# Designing an antibody against a phage gp6-like connector protein

The target is a phage gp6-like head-tail connector protein from Bacillota.

Target sequence: MEDALILEKVKTALGVTGTYQDGTISFYIDEAKAYLKSAGIDQRVINSPASFGVIARGVADLWNYGSGSGQLSPYFKERAMQLSFEKGDGDV

Starting antibody Fv, numbered sequentially along each chain: VH: QVQLVQSGAEVKKPGSSVKVSCKASGYTFTRYFISWVRQAPGQGLEYLGIIHAFFDATNYNEKFKGRVTITADKSTSTAYMELSSLRSEDTAVYYCARDGTNSTNKEDRIQVWGQGTMVTVSS VL: DVVMTQSPLSLPVTLGQPASISCRSSQSLVDDEGNTYLYWFQQRPGQSPRRLIYKVSNRDSGVPDRFSGSGSGTDFTLKISRVEAEDVGVYYCMQRLQLTGTFGQGTKLEIK

Predicted complex (target, then binder):
Amino acid sequence: MEDALILEKVKTALGVTGTYQDGTISFYIDEAKAYLKSAGIDQRVINSPASFGVIARGVADLWNYGSGSGQLSPYFKERAMQLSFEKGDGDV
Amino acid sequence: QVQLVQSGAEVKKPGSSVKVSCKASGYTFTRYFISWVRQAPGQGLEYLGIIHAFFDATNYNEKFKGRVTITADKSTSTAYMELSSLRSEDTAVYYCARDGTNSTNKEDRIQVWGQGTMVTVSS
Amino acid sequence: DVVMTQSPLSLPVTLGQPASISCRSSQSLVDDEGNTYLYWFQQRPGQSPRRLIYKVSNRDSGVPDRFSGSGSGTDFTLKISRVEAEDVGVYYCMQRLQLTGTFGQGTKLEIK
């Protein structure tokens, strides 16, 4: 199960300590994953370490520490495009 | 059935622009890339660029960077390729092709092609 | 950029005889997971290209088993064990290690 691992990786990337924000961060992790799935990225890739950076960027964009609209950035979209292309086409 | 239908043939003057459309049907447009490839008369195939329809993220062949723009309209499931500053050597058949992502566990990259659009650039 | 070089560029063949088309890339087409991104297309006269083979050796559905692909790294081959009249056309290899791929120059197969 990668859910606990991705939560800790995202918290580290955002500089968040403790568990107070876990619910909020988990909500935005799920939203970022939903965007990736809708864009045709393989669920195995979404759940793997390959996606952690893109998901962390998505959480940062969406959560924005309460400061904005919570929209996915051009940077997220470019990295998500690369992620959707990489790891072949599920050939293994 | 997956289908890509392109706009009709065009005749253009040097220095102008052309915009070719590619209407997709039979699949979820936003889960795939659309790639653009051209073929000059009697010549081989040449890649122009690619777009991810969900993100509107693009990547272009460096040869055409600055002259080619690829866009997608999610509401009509239509991709567009615009080539500017046309020259006579841009005379070619322009193809769109559906390009797979890693979501399907099947290889579907550049499997389905449009019928092609002849663009003739002459003075 | 990755350059794809095909040979021969023109291939006249007698019906029923084998045909072989070579494709060489300027760099390895293998990714860090061992996948090799080499594809073969057929373009019959007046038609859009049709994919025949993906990732070196995998035939698409509906492609006759007389077509086979092989090779590794930078050197690849498309073979037709017994050429038929319907095989006339131009054959292209393509690399997809990159988002925008590169095609070989094409090999025109004709019946003698």

Every structure and every change in binding here is a computed prediction, not a measurement.

## The heavy-chain loops around target Met81

Will heavy phenylalanine 55 to leucine, light aspartate 31 to serine and light asparagine 35 to threonine let the binder engage the target more strongly?

Result: Yes, more strongly, by prediction. Heavy Leu55 keeps the ring's contacts with target Ala39, Lys77 and Ala80, gives up Phe76 and adds Tyr35 and Met81. A branched hydrophobic side chain may fit these helices better, though the light mutations, which make no steady contact, could contribute. All three carry forward into the best design so far.

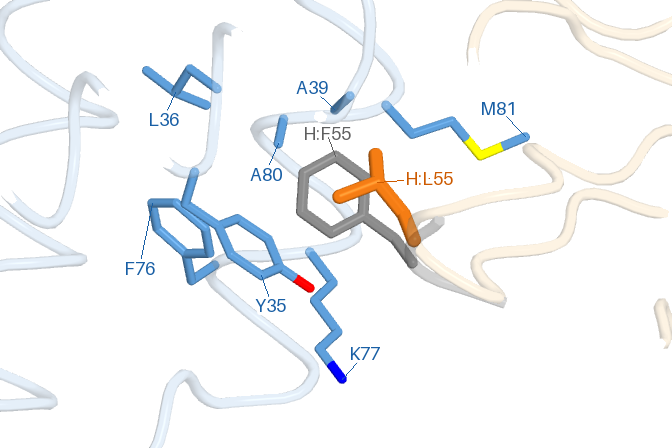
Heavy phenylalanine 55 (old, gray) to leucine (new, orange), with target residues in blue, including Tyr35, Ala39 and Met81. Each close-up shows one of several predicted models, with close polar atoms joined by dashes; the description keeps to bonds found in a majority of the models.

Is the variant with heavy phenylalanine 33 to leucine, heavy alanine 57 to methionine and heavy asparagine 102 to tyrosine a downgrade from the best design so far?

Result: Yes, a large predicted downgrade. Heavy Phe33 rests against target Met81, Ser84 and Phe85, whereas leucine only grazes Met81. Heavy Tyr102 forfeits asparagine's hydrogen bonds to the target backbone. New packing by heavy Met57 and Tyr102 apparently cannot compensate.

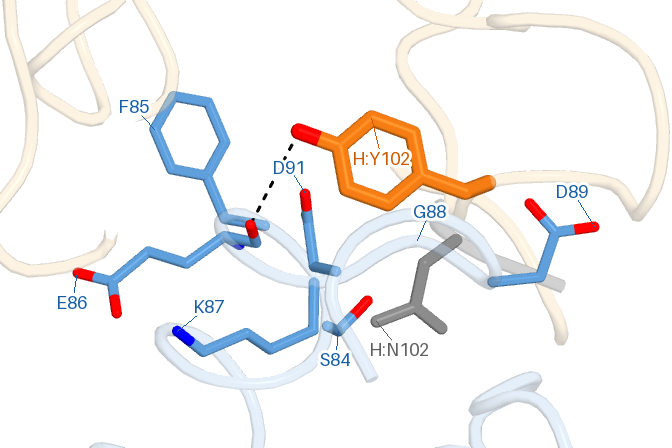
Heavy asparagine 102 to tyrosine, with target Ser84, Glu86, Lys87 and Gly88.

True or false: the variant with heavy phenylalanine 33 to tryptophan, heavy alanine 57 to glycine and light glutamate 33 to histidine binds less tightly than the best design so far?

Result: True, it is predicted to bind far less tightly. Heavy Trp33 gains a hydrogen bond to target Ser84 but loses Phe85, and heavy Gly57 scarcely reaches target Met81. The lost hydrophobic packing may outweigh the new bond.

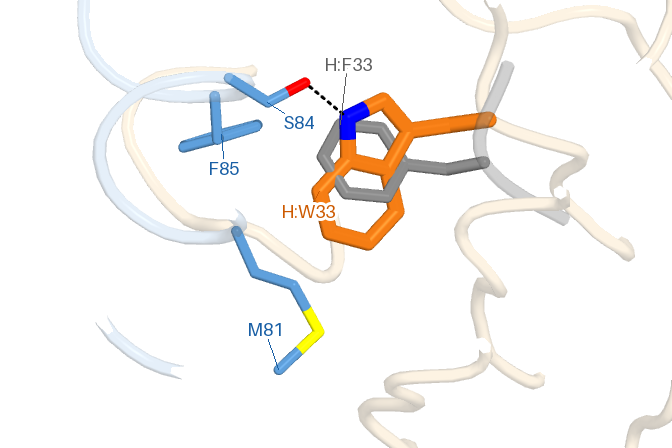
Heavy phenylalanine 33 to tryptophan, with target Met81, Ser84 and Phe85.

## The light-chain loops

How do light arginine 96 to lysine, light glutamine 98 to tyrosine and light leucine 99 to tryptophan change binding?

Result: They erode predicted binding. Light Trp99 adds contact with target Gln82, but light Lys96 loses most of arginine's contact with target Phe85. Heavy Arg109 also loses its hydrogen bond to that residue's backbone, suggesting a looser hold there.

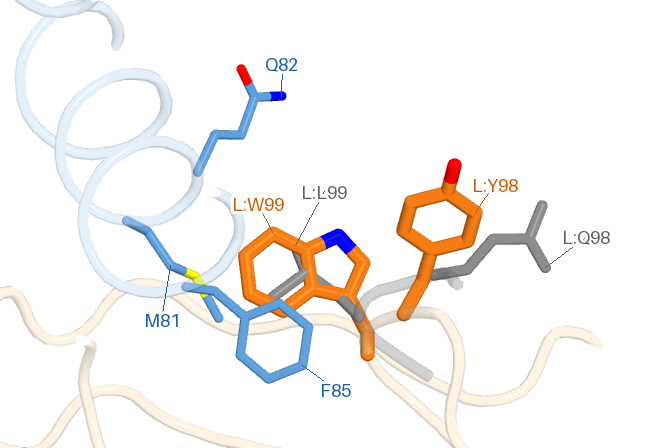
Light leucine 99 to tryptophan and glutamine 98 to tyrosine, with target Met81, Gln82 and Phe85.

Is binding better after light glutamate 33 to glycine, light tyrosine 37 to phenylalanine and light threonine 100 to proline, or not?

Result: Not better. It is computed to be much worse. Glycine removes a negative charge near target Asp91, yet light Leu99 loses target Met81. The neighboring proline may distort its loop, but the contacts hardly explain so large a drop.

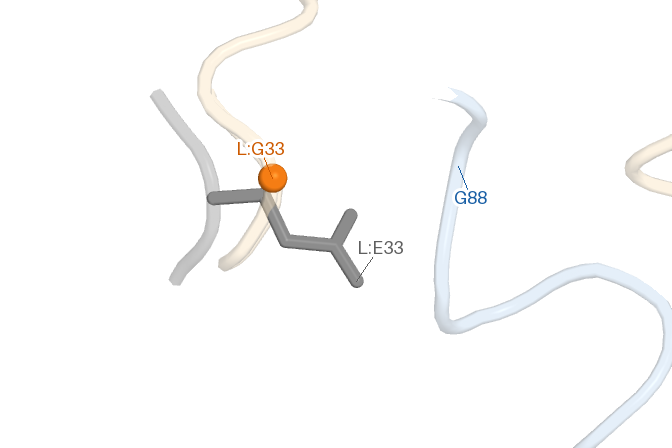
Light glutamate 33 to glycine, with target Gly88 and the old binder laid onto the new pose.

## Around target Gly40 and Phe85

Will heavy arginine 31 to tyrosine, heavy phenylalanine 33 to glutamate and light leucine 97 to isoleucine let the binder engage more strongly?

Result: No, less strongly, as modelled. Heavy Tyr31 adds target Ser38, but heavy Glu33 loses target Ser84 and Phe85, keeping only Met81. A carboxylate probably suits this largely nonpolar patch poorly.

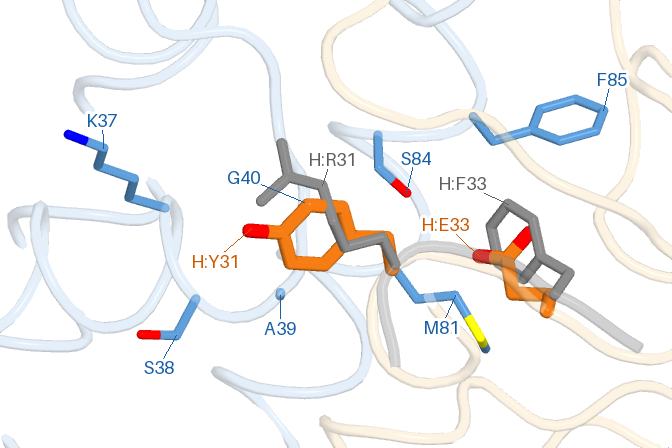
Heavy phenylalanine 33 to glutamate and arginine 31 to tyrosine, with target Ser38, Gly40, Met81 and Phe85.

Should the variant with heavy lysine 106 to tyrosine, heavy arginine 109 to methionine and light glutamine 98 to leucine count as a downgrade?

Result: Yes, a predicted downgrade. Heavy Tyr106 forms hydrogen bonds to the backbone of target Phe85 and Glu86, but methionine's side chain cannot replace arginine's bond to target Phe85. The salt bridge from light Lys55 to target Asp89 also disappears.

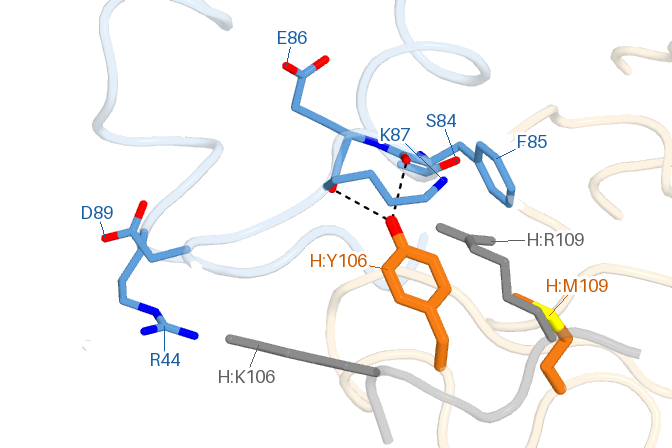
Heavy lysine 106 to tyrosine and arginine 109 to methionine, with target Phe85, Glu86 and Lys87.

True or false: with heavy threonine 30 to arginine, heavy asparagine 59 to aspartate and heavy serine 103 to leucine, the antibody binds less tightly?

Result: True, far less tightly in the prediction. Heavy Arg30 gains a hydrogen bond to the backbone of target Ser38. However, heavy Leu103 loses serine's hydrogen bonds to target Gly40 and its packing against Ile41 and Asp42. That stretch may prefer a small polar partner.

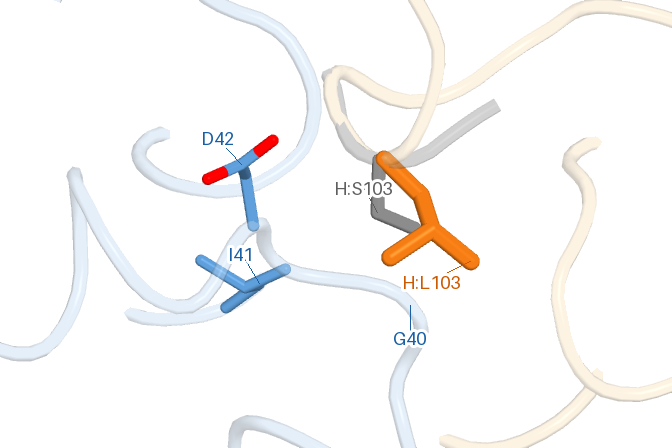
Heavy serine 103 to leucine, with target Gly40, Ile41 and Asp42.

What do heavy threonine 30 to leucine, heavy phenylalanine 54 to isoleucine and heavy arginine 109 to phenylalanine do to binding?

Result: They sharply erode modelled binding. Heavy Ile54 no longer reaches target Tyr35, and heavy Phe109 loses arginine's hold on target Phe85. The whole pose shifts, perhaps because two separate anchors weaken together.

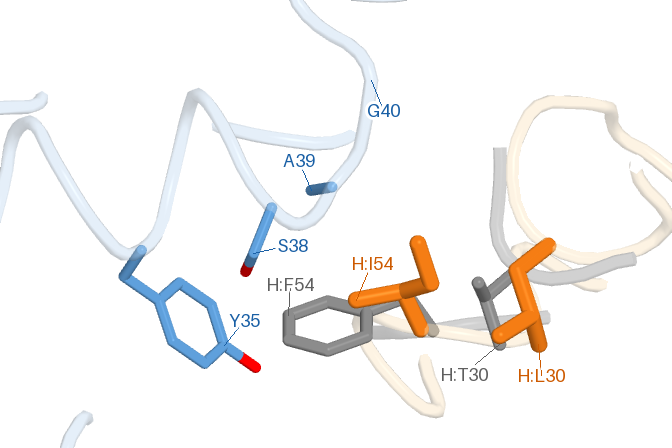
Heavy phenylalanine 54 to isoleucine and threonine 30 to leucine, with target Tyr35, Ser38 and Ala39.

Is binding better after heavy threonine 58 to isoleucine, light glutamate 33 to aspartate and light arginine 96 to valine?

Result: No, it is predicted to be worse. Light Asp33 still places a negative charge near target Asp91. Light Val96 only brushes target Phe85, probably being too short to cover the ring as arginine does.

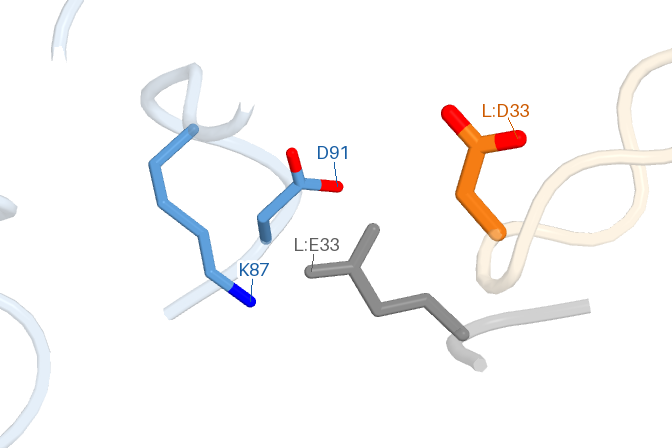
Light glutamate 33 to aspartate, with target Lys87 and Asp91.

## The target helices and the loop beyond

Will heavy histidine 52 to aspartate, heavy leucine 55 to glutamine and heavy asparagine 59 to tyrosine make the binder engage more strongly?

Result: No, far less strongly, by prediction. The variant cannot be placed reliably, so its contacts are unknown. It gives up the histidine that hydrogen-bonds to the backbone of target Ala39 and makes a hydrophobic contact residue polar. Either could be costly.

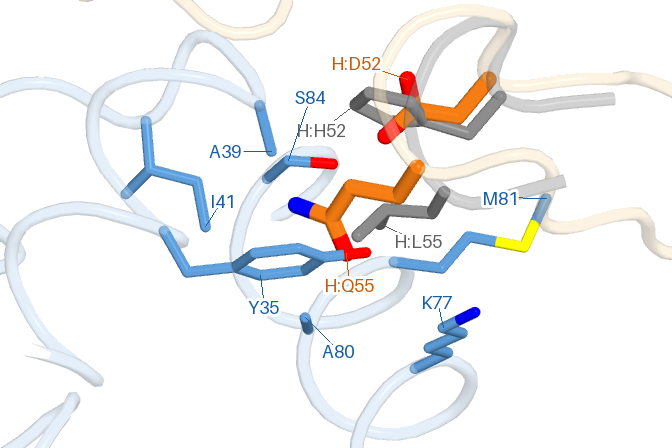
Heavy leucine 55 to glutamine and histidine 52 to aspartate, laid onto the earlier pose, with target Tyr35, Ala39 and Met81.

Is the variant with heavy arginine 31 to lysine, heavy threonine 101 to valine and light tyrosine 37 to aspartate a downgrade?

Result: No, a predicted upgrade. Heavy Lys31 stays against target Gly40, and heavy Val101 against target Ser84, although heavy positions 101 and 102 lose hydrogen bonds to the target backbone. Light Asp37 makes no lasting contact. Elsewhere, light Glu33 gains a salt bridge to target Lys87 and heavy Thr104 meets target Gly90, so the benefit may be indirect. All three mutations join the best design so far.

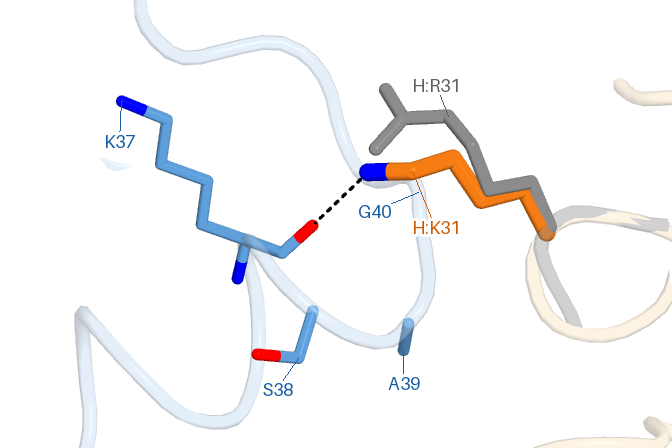
Heavy arginine 31 to lysine, with target Lys37 through Gly40.

True or false: the variant with heavy alanine 57 to valine, heavy threonine 104 to proline and light aspartate 37 to phenylalanine binds less tightly than the best design so far?

Result: True, it is expected to bind less tightly. Heavy Val57 adds target Glu78, but heavy Ile50 loses target Met81. Heavy Pro104 trades target Gly90 for Arg44 and Val92, while light Phe37 has no steady partner. The contacts single out no cause.

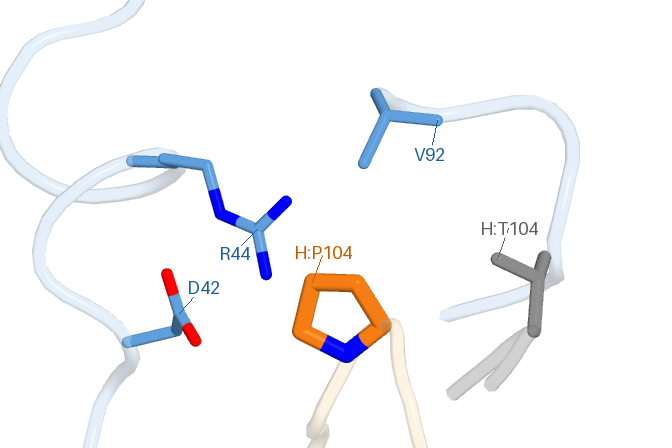
Heavy threonine 104 to proline, with target Arg44 and Val92 and the old binder laid onto the new pose.

How do heavy phenylalanine 33 to alanine, heavy threonine 104 to proline and light aspartate 37 to phenylalanine change binding?

Result: They greatly erode predicted binding. Heavy Ala33 loses target Met81 and Phe85, and the pose shifts. Light Phe37 now meets target Phe85, while heavy Arg109 lets go of it. Two mutations recur from the previous variant, so the steeper fall suggests that the heavy Phe33 ring matters, though heavy position 57 also differs.

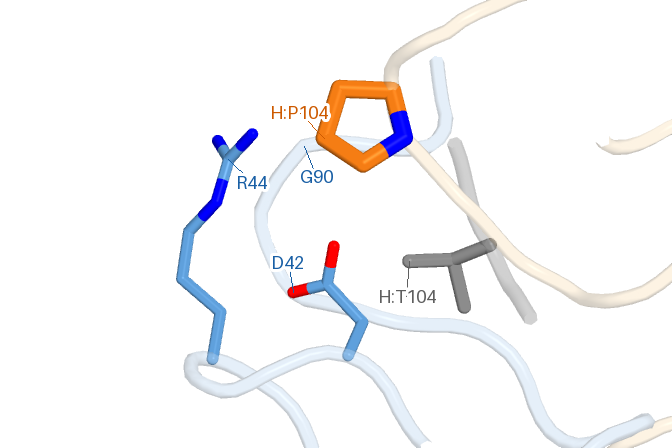
Heavy threonine 104 to proline, with target Arg44 and Gly90 and the old binder laid onto the new pose.

Is binding better after heavy lysine 31 to proline, heavy leucine 55 to threonine and light leucine 99 to aspartate, or not?

Result: Not better. It is predicted to be much worse, with no dependable placement on the target. Both leucines contact target Met81 in the best design so far, so polar replacements plausibly strip away hydrophobic packing.

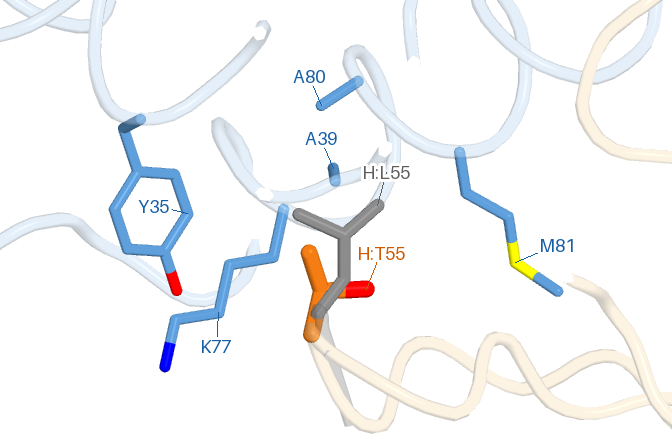
Heavy leucine 55 to threonine, laid onto the earlier pose, with target Tyr35, Ala39, Ala80 and Met81.

## The whole interface

The best design overall carries heavy Lys31, Leu55 and Val101 with light Ser31, Thr35 and Asp37. It is predicted to bind far better than the starting antibody, through a confidently modelled interface.

Final sequence: VH: QVQLVQSGAEVKKPGSSVKVSCKASGYTFTKYFISWVRQAPGQGLEYLGIIHAFLDATNYNEKFKGRVTITADKSTSTAYMELSSLRSEDTAVYYCARDGVNSTNKEDRIQVWGQGTMVTVSS VL: DVVMTQSPLSLPVTLGQPASISCRSSQSLVSDEGTTDLYWFQQRPGQSPRRLIYKVSNRDSGVPDRFSGSGSGTDFTLKISRVEAEDVGVYYCMQRLQLTGTFGQGTKLEIK

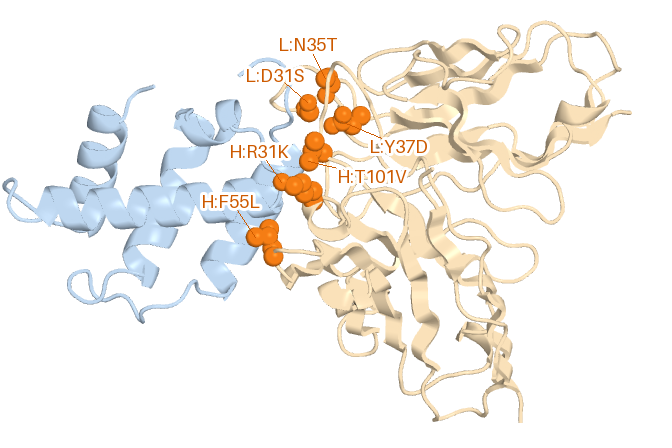
The final complex, with the target pale blue, the binder pale orange and side chains that differ from the start as orange spheres.

What does this target want? Because the mutations come in groups, individual preferences are inferences. The predictions favor hydrophobic cover for target Met81 and Phe85, supplied by heavy Phe33 and light Leu99. They also favor long arginines against target Phe85, at light 96 and heavy 109, the latter hydrogen-bonding to its backbone.

Around target Tyr35 and Ala39, they favor hydrogen-bonding heavy His52, aromatic heavy Phe54 and aliphatic heavy Leu55. Small residues seem to suit heavy 57 (alanine) and heavy 102 to 104 (all polar), while light Glu33 offers target Lys87 an opposite charge.

The predictions argue against replacing heavy Phe33 or either arginine, making the contact leucines polar, or introducing proline at heavy 31, heavy 104 or light 100. Every variant that does so fares worse, even when it gains contacts elsewhere.